Client: The target is a DUF3106 domain-containing protein from Gammaproteobacteria. The site of interest, near the end of its sequence, comprises a loop rich in proline and methionine, a helical stretch and the tail.

The target sequence is: MTKNLTITLILLLTLLYMGNAHSGTIAYLTPMPMPTQYRNFDQYQQALKVWENVYQKIVARTSNVQLPPMPMPTQYRNFDQYQQALKVWERVGSSQSRGNSYPVEAHLVRLPPMPMPTRYRKFEHYQQALQIWINVSKNLVARNLNVQPPPMPMSTQYRKLEHYQNALQAWQNIFAGNW

The starting design, a 73-residue minibinder, is: QIFFALSDFIKNNPDLERAVIQYMEFRRRYARVREKREETEDEEEREEMEEEMELLERMIKLFERMFERFLRQ

Here is the predicted structure of the unmutated complex.
Amino acid sequence: MTKNLTITLILLLTLLYMGNAHSGTIAYLTPMPMPTQYRNFDQYQQALKVWENVYQKIVARTSNVQLPPMPMPTQYRNFDQYQQALKVWERVGSSQSRGNSYPVEAHLVRLPPMPMPTRYRKFEHYQQALQIWINVSKNLVARNLNVQPPPMPMSTQYRKLEHYQNALQAWQNIFAGNW
Amino acid sequence: QIFFALSDFIKNNPDLERAVIQYMEFRRRYARVREKREETEDEEEREEMEEEMELLERMIKLFERMFERFLRQ
């Protein structure tokens, strides 16, 4: 009850203070909330909603933005919590826009690594995560945001060449045009 | 001629260096599979080798298209 409001307020103040960076400073210092940090699901959901709102306001005023790591299924007690977190991640990434208050070239966005199939128990979960990552990445590039590409995939990271072909083709379609 | 200029530039571009390494590996693998197929008479094995060659050819073409985009700038 009162602890929930206090925790939320401290998180808000931390995010606001970190958002006062001048040029060249990476804006993201507070990680996406995790369920294990909270006593119950309601507290976690409130923290996640607050985090999303504050994060979006901070990045709109920041010249260097690092998108948070993508949620992984192993970080969550159940699949529904993972899906919720993944949707929040997608909204945060997709809502990036250029502010009219500073030059376009000054707004750098750094993506987390492309999802890897070896990190998922089910291939379908990998495919979902990859598609979400692709959609966010395409959206950022299409909006002429200055996006730092992740490293190109290597075939040794994949068990099947068909999976590598799909990942490589996605990476090339998004980033090779900026060479 | 272009080989020497590209070699120097590749050292300063990690993703391009990775692409060249992967491309060369896939071209070597394609050549090995093609040579092995020429020596193979079993139809099932030949079909498997043809499928692998098709996949390798698609990979090779993806890299070639990427190199073309790079050289165009």

Consultant: Every structure and binding effect here is computed, not measured. Mutations are always in the binder, and each step is judged against the current lead, initially the starting design.

Client: The first step is Q22W in helix 2. The starting design has no reliable placement on the target, so Q22 has no known partners. How does the variant compare in affinity?

Consultant: It is predicted to fall short of the current lead. The tryptophan variant cannot be placed reliably either, so no contact explains the loss.

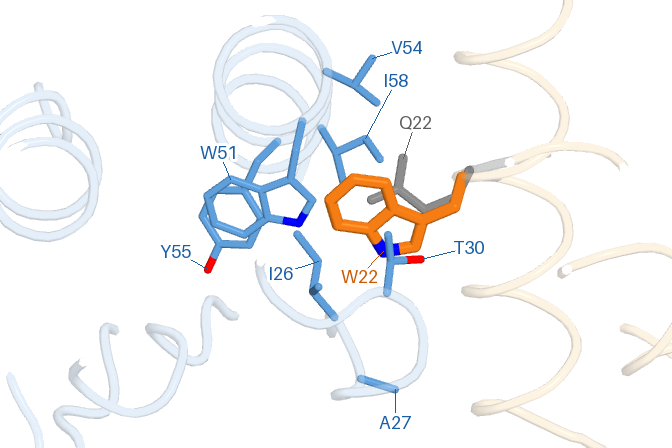
Q22W, with the old binder overlaid on the new pose, the old side chain gray, the new one orange, and target residues including W51, V54 and Y55 blue. These views use one predicted model apiece and draw its polar contacts as dashes; the discussion ignores those that don't recur across predictions.

Client: Summarise the binding consequence of Q22R and E25I in helix 2, with L55N and F63R in helix 3.

Consultant: Reduced binding is predicted, still without a dependable pose. Making two hydrophobic residues polar might remove useful packing surface, but that is conjecture.

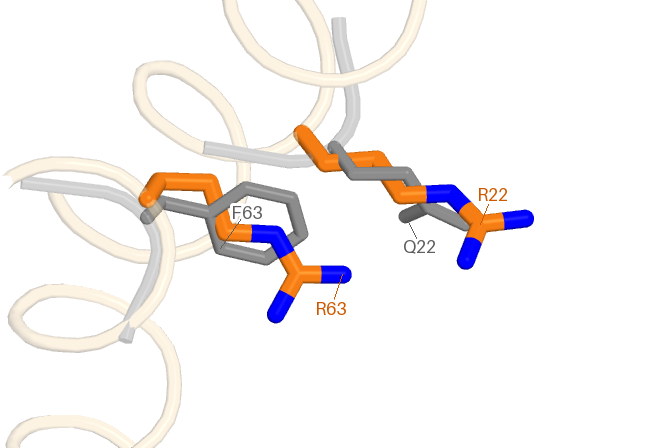
Q22R and F63R, with the old binder overlaid on the new pose and no target residue near enough to draw.

Client: Would you expect L55Y alone to destabilise the complex?

Consultant: Yes, the complex is likely destabilised. Tyrosine is bulkier and more polar than leucine, but its surroundings are too uncertain to assign a cause.

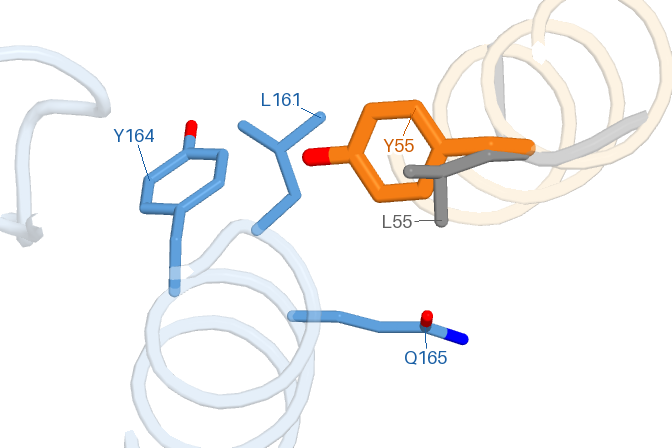
L55Y beside target L161, Y164 and Q165, with the old binder overlaid on the new pose.

Client: Does M59E, in helix 3, make the binder hold on more tightly?

Consultant: Seemingly not; its modelled grip loosens. A flexible hydrophobic side chain becomes charged, with no settled pose to show what it meets.

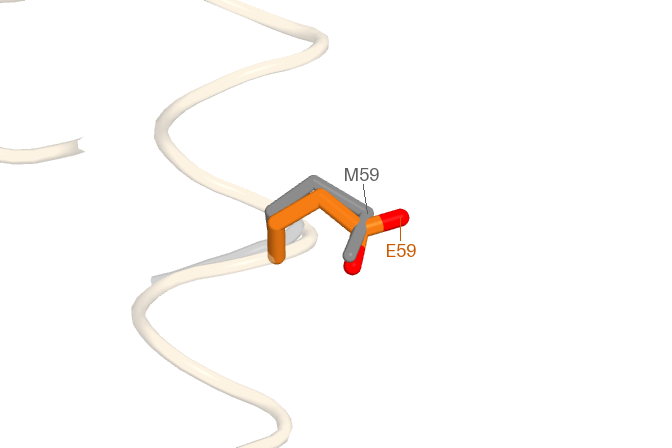
M59E, with the old binder overlaid on the new pose and no target residue in range.

Client: Can R18E, in helix 2, be regarded as beneficial for engaging the target?

Consultant: No, it is predicted to be detrimental. The charge reversal leaves the placement unresolved, so the reason is unclear.

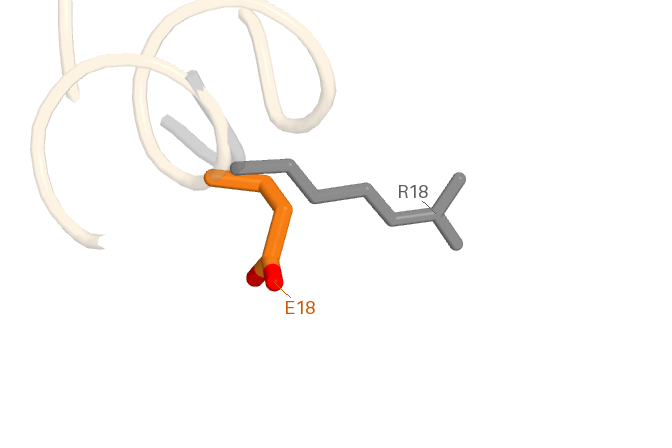
R18E, with the old binder overlaid on the new pose and no target residue nearby.

Client: How does a variant with D15Q, L16F and F26N in helix 2, plus R58V in helix 3, compare with the current lead?

Consultant: Its predicted affinity falls short, with no trustworthy contacts to interpret. The starting design remains the current lead.

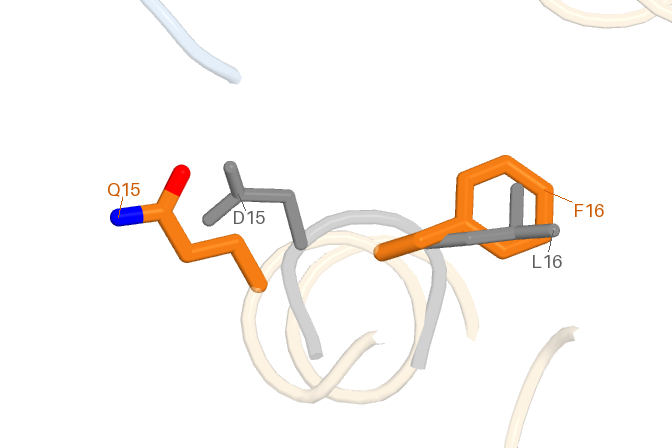
D15Q and L16F, with the old binder overlaid on the new pose and no target residue close enough to show.

Client: What is the binding consequence of D15N by itself?

Consultant: Greatly enhanced binding is predicted, and this becomes the current lead. The binder now has a well-defined pose, in which N15 hydrogen-bonds to the backbone of target P150 and M152 and rests against target P151 and W171.

Asparagine is about the size of aspartate, but it is neutral and can donate hydrogen bonds to backbone carbonyls as well as accept them from other groups. That probably suits a hydrophobic loop where a charge would be costly to bury. Glutamine has the same amide and brings no such gain in the previous step, perhaps because of its extra length or the accompanying mutations.

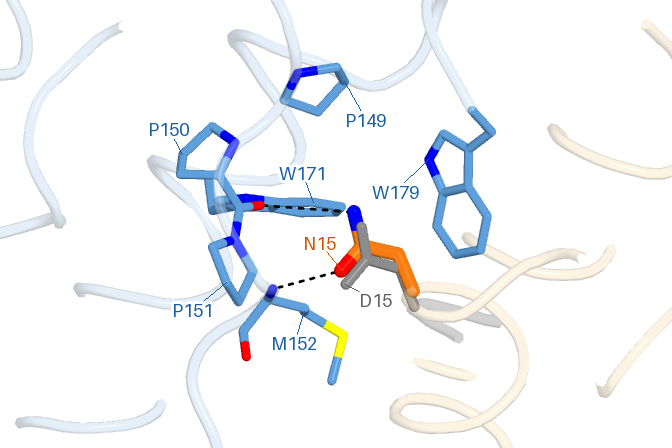
D15N among target P149, P150, P151, M152, W171 and W179.

Client: In that pose, binder F26 lies against target S155, L161 and Y164, and binder M59 against target Y164 and Q165. Would F26Y with M59R destabilise the complex?

Consultant: Yes, it is likely destabilised severely, and the defined pose disappears. A hydroxyl and a positive charge may be poorly tolerated around the ring of target Y164, though neither mutation can be blamed individually.

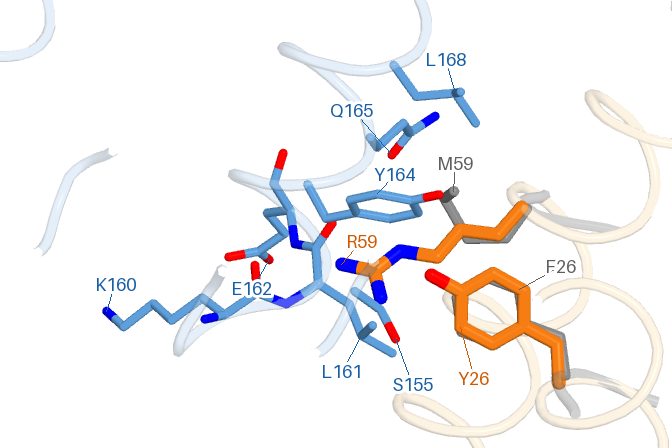
F26Y and M59R near target S155, L161, Y164 and Q165, with the variant overlaid on the earlier pose.

Client: Next come F26M, L55K, L62V and R69N. Binder F26 has those same partners, and binder L55 meets target L161 and E162. Further along helix 3, L62 grazes target Q165 and Q172, and R69 grazes target Q172 and A176. Is the hold tighter?

Consultant: Seemingly not; the predicted grip loosens sharply, and the binder again lacks a credible placement. Losing the ring at 26 and adding charge at 55 could both weaken packing around target L161, but their effects are not separated.

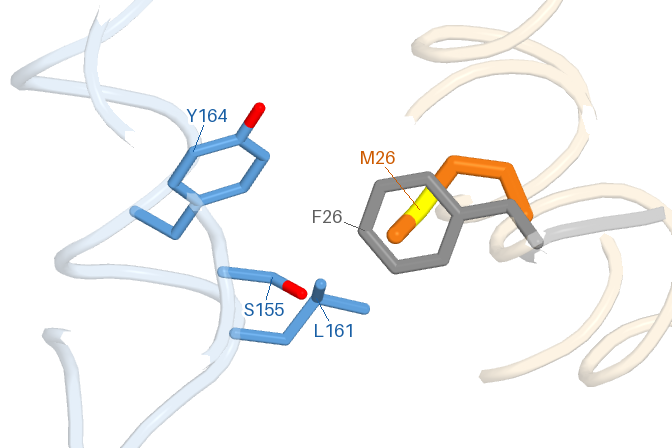
F26M beside target S155, L161 and Y164.

Client: Binder Q22 contacts target M154, S155 and Y164, hydrogen-bonding to that serine's backbone and side chain. Binder F63 sits against target M152 and L168. Can Q22L with F63M be considered beneficial?

Consultant: No, the pair is computed to be highly detrimental, leaving no reliable pose. Leucine's side chain cannot make those hydrogen bonds, which is a plausible cause, although F63M may contribute.

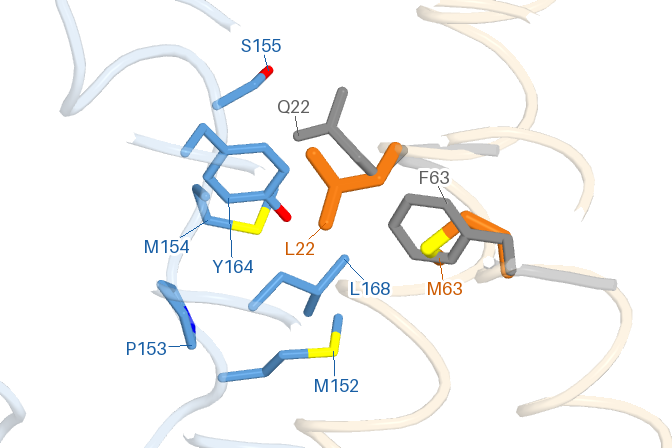
Q22L and F63M with target M152, M154, S155, Y164 and L168.

Client: Consider R18V, L55E, L62H and F70L. Binder R18 hydrogen-bonds to the backbone of target M152 and touches target M154. Binder L55 and L62 sit as before, and F70, in helix 3, leans on target W179. How does affinity compare?

Consultant: It is predicted to fall short of the current lead. Binder V18 touches target M152 without the hydrogen bond, and E55 only brushes target L161. Binder H62 gains a hydrogen bond to target Q172, L70 keeps target W179, and M59 reaches target L161. However, binder N15 loses its bond to target P150, and Q22 loses packing against target S155 and Y164. The weakened attachment along helix 2 may outweigh the gains.

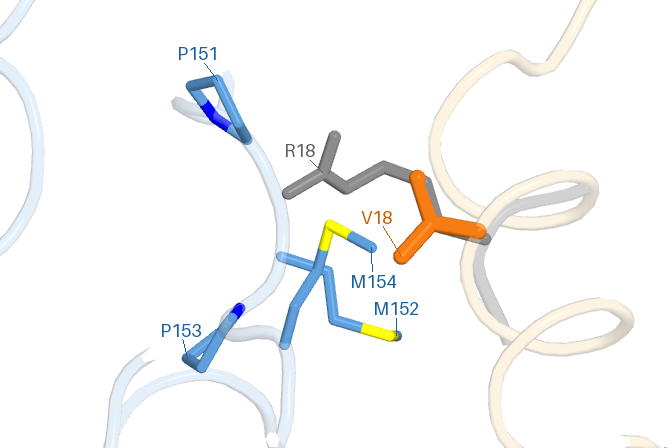
R18V beside target P151, M152, P153 and M154.

Client: Summarise the effect of F63W with R69H. The binder's phenylalanine covers target M152 and L168, while its arginine skims target Q172 and A176.

Consultant: Reduced binding is expected. Binder W63 adds target Y164 to its partners, and H69 retains only a faint touch on target A176. Binder R18 and Q22 gain contacts, the latter trading packing on target Y164 for a hydrogen bond, but binder A19 loses target W179 and L55 loses target E162. The larger ring may shift how the helices sit, though these mixed changes do not settle it.

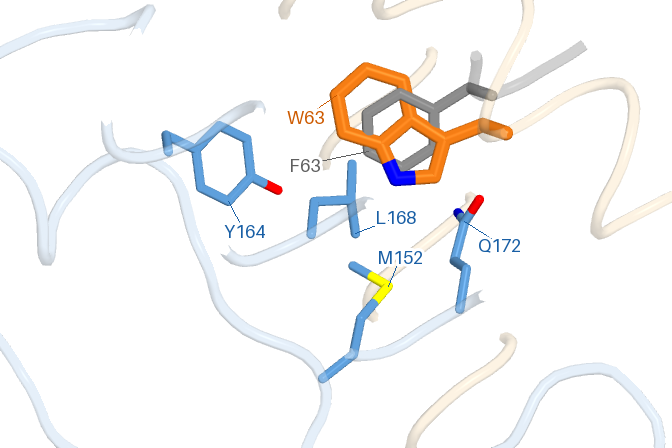
F63W among target M152, Y164, L168 and Q172.

Client: Would you expect Q22E with M59I to destabilise the complex? Binder Q22 bonds to target S155 and touches target M154 and Y164, while M59 meets target Y164 and Q165.

Consultant: No, the complex is likely stabilised, and both mutations join D15N in the current lead. Binder E22 keeps the hydrogen bonds to target S155, though it no longer packs against target Y164. Binder I59 retains methionine's partners and adds target L161, while A19 loses target W179.

Glutamate preserves glutamine's reach and ability to accept hydrogen bonds, which leucine lacks. Isoleucine keeps position 59 hydrophobic with less flexibility to lose on binding. Either could account for the gain.

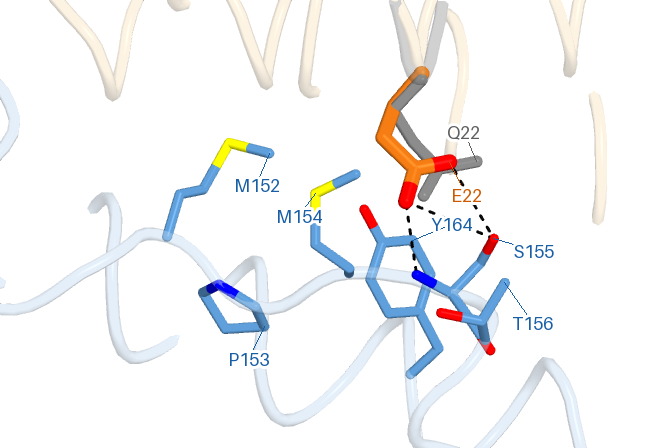
Q22E with target M152, M154, S155 and Y164.

Client: Binder F63 still contacts target M152 and L168. Does F63I hold the target more tightly?

Consultant: Seemingly not; the predicted grip stays similar, so the mutation is not kept. Binder I63 scarcely reaches target L168, but N15 and A19 pick up target W179, and E22 picks up target M152. Those gains may compensate, suggesting that the aromatic ring is dispensable.

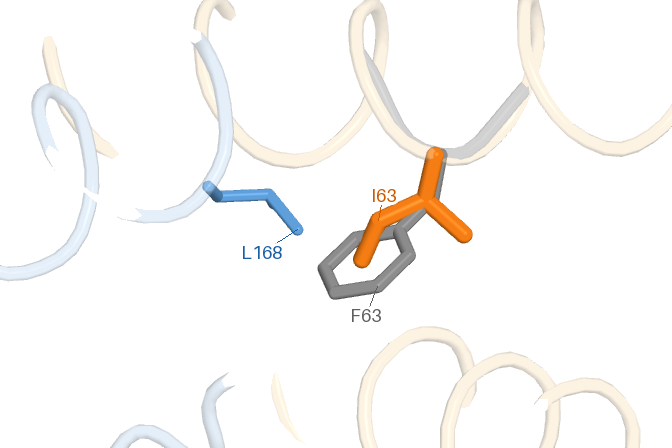
F63I near target L168, with the old binder overlaid on the new pose.

Client: Now take A31P, L55V, L62I and F63L. Binder A31, in helix 2, has no consistent target partner. In the current lead, L55 touches target L161, E162 and Q165; L62 touches target L168 and Q169, with its backbone hydrogen-bonded to target Q172; and F63 meets target M152 and L168. Is this combination beneficial?

Consultant: Yes, it is predicted to be beneficial, and all four are carried forward. Binder V55 keeps target L161 and E162. Binder I62 packs against target L168, Q169 and Q172 without the backbone bond, and L63 keeps only target L168. Elsewhere, binder N15 and A19 gain target W179, and E22 hydrogen-bonds to target Y164.

Compact hydrophobic side chains on helix 3 may let helix 2 settle more snugly, but no single mutation earns the credit. Binder P31 makes no steady target contact, and since proline tends to disrupt helices, it may simply be tolerated.

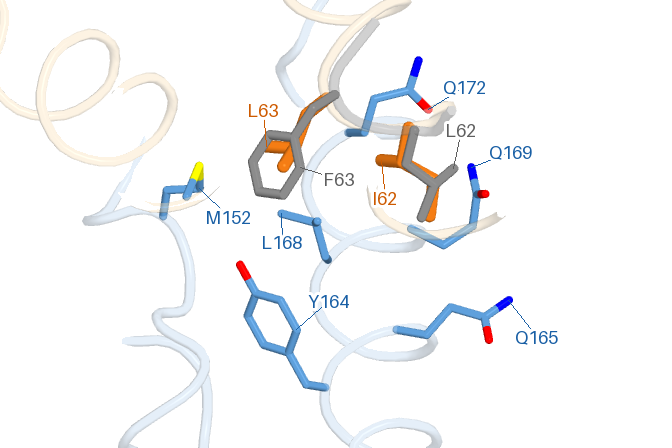
L62I and F63L with target M152, L168, Q169 and Q172.

Client: How do L56I, I59L, R65N and R69K together compare with the current lead? On helix 3, L56 contacts target L161, I59 contacts target Y164 and Q165, R65 grazes target Q172, and R69 rests on target A176.

Consultant: The variant matches it closely in predicted affinity and is not adopted. Each replacement keeps the same partners, which probably explains the tolerance. Binder E22 gains packing on target S155 but loses its bond to target Y164, and F26 loses target S155.

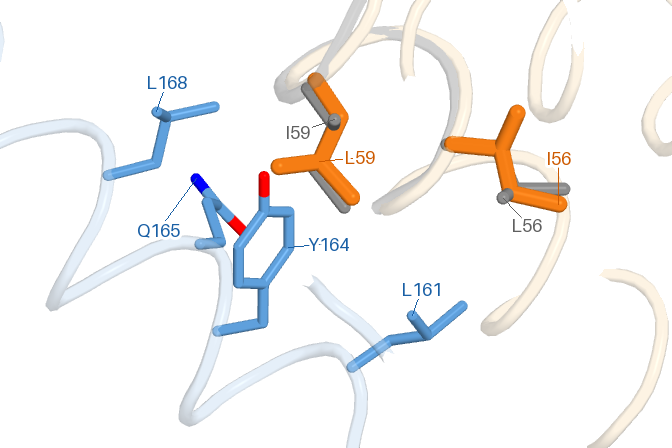
I59L and L56I beside target L161, Y164, Q165 and L168.

Client: Summarise the consequence of F3L, I10A, L56I and R65S. Binder F3 and I10, in helix 1, have no lasting target contacts, while L56 meets target L161 and R65 brushes target Q172.

Consultant: Essentially unaltered binding is predicted, so the current lead stands. Binder I56 keeps target L161, S65 hydrogen-bonds to target Q172, and E22 gains packing on target Y164. The new hydrogen bond may merely replace one with water.

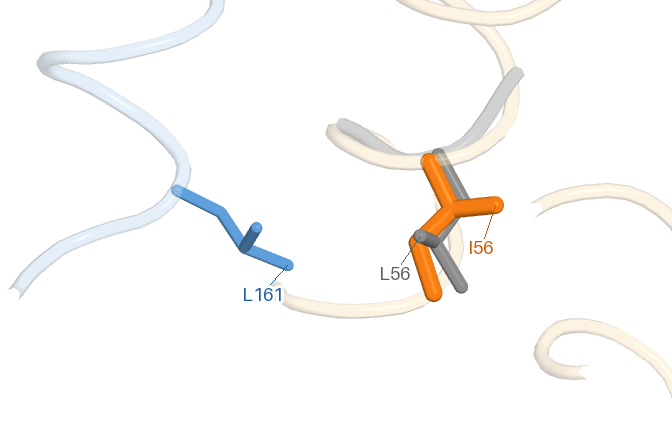
L56I beside target L161.

Client: Which design is best overall?

Consultant: The one carrying D15N, Q22E, A31P, L55V, M59I, L62I and F63L. It has a confidently modelled interface and is predicted to bind far better than the starting design.

Its sequence is: QIFFALSDFIKNNPNLERAVIEYMEFRRRYPRVREKREETEDEEEREEMEEEMEVLERIIKILERMFERFLRQ

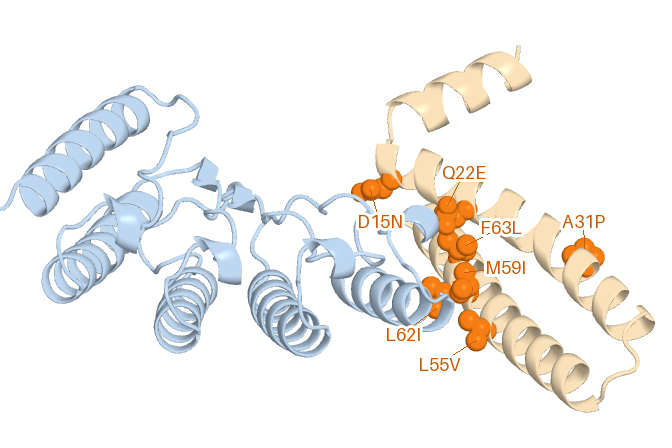
The whole final complex, with the target pale blue, the binder pale orange and side chains that differ from the start as orange spheres.

Client: What does this target want from a binder?

Consultant: The predictions favor hydrogen bonds from helix 2 to the target's backbone, surrounded by hydrophobic packing. Asparagine at binder position 15, bonding to target P150 and M152, is the only gain traced to one mutation. Position 22 appears to need an acceptor, glutamate or glutamine, for target S155, and arginine at 18 is worth keeping beside target M152 and M154.

They also favor phenylalanine at binder position 26 and aliphatic side chains at 55, 56, 59, 62 and 63, covering the target helix around L161, Y164 and L168. Binder R58 hydrogen-bonds to target Q165, while binder L16, A19, M66 and F70 gather around target W179, though none of these is tested alone. Binder positions 3, 10, 65 and 69 appear more forgiving.

The predictions argue against aspartate at 15 and against glutamate at 18 or 59. With less certainty, since most such mutations come in groups, they also disfavor hydrophobic residues at 22, replacing F26, charge at 55, and arginine at 59 or extra bulk at 63.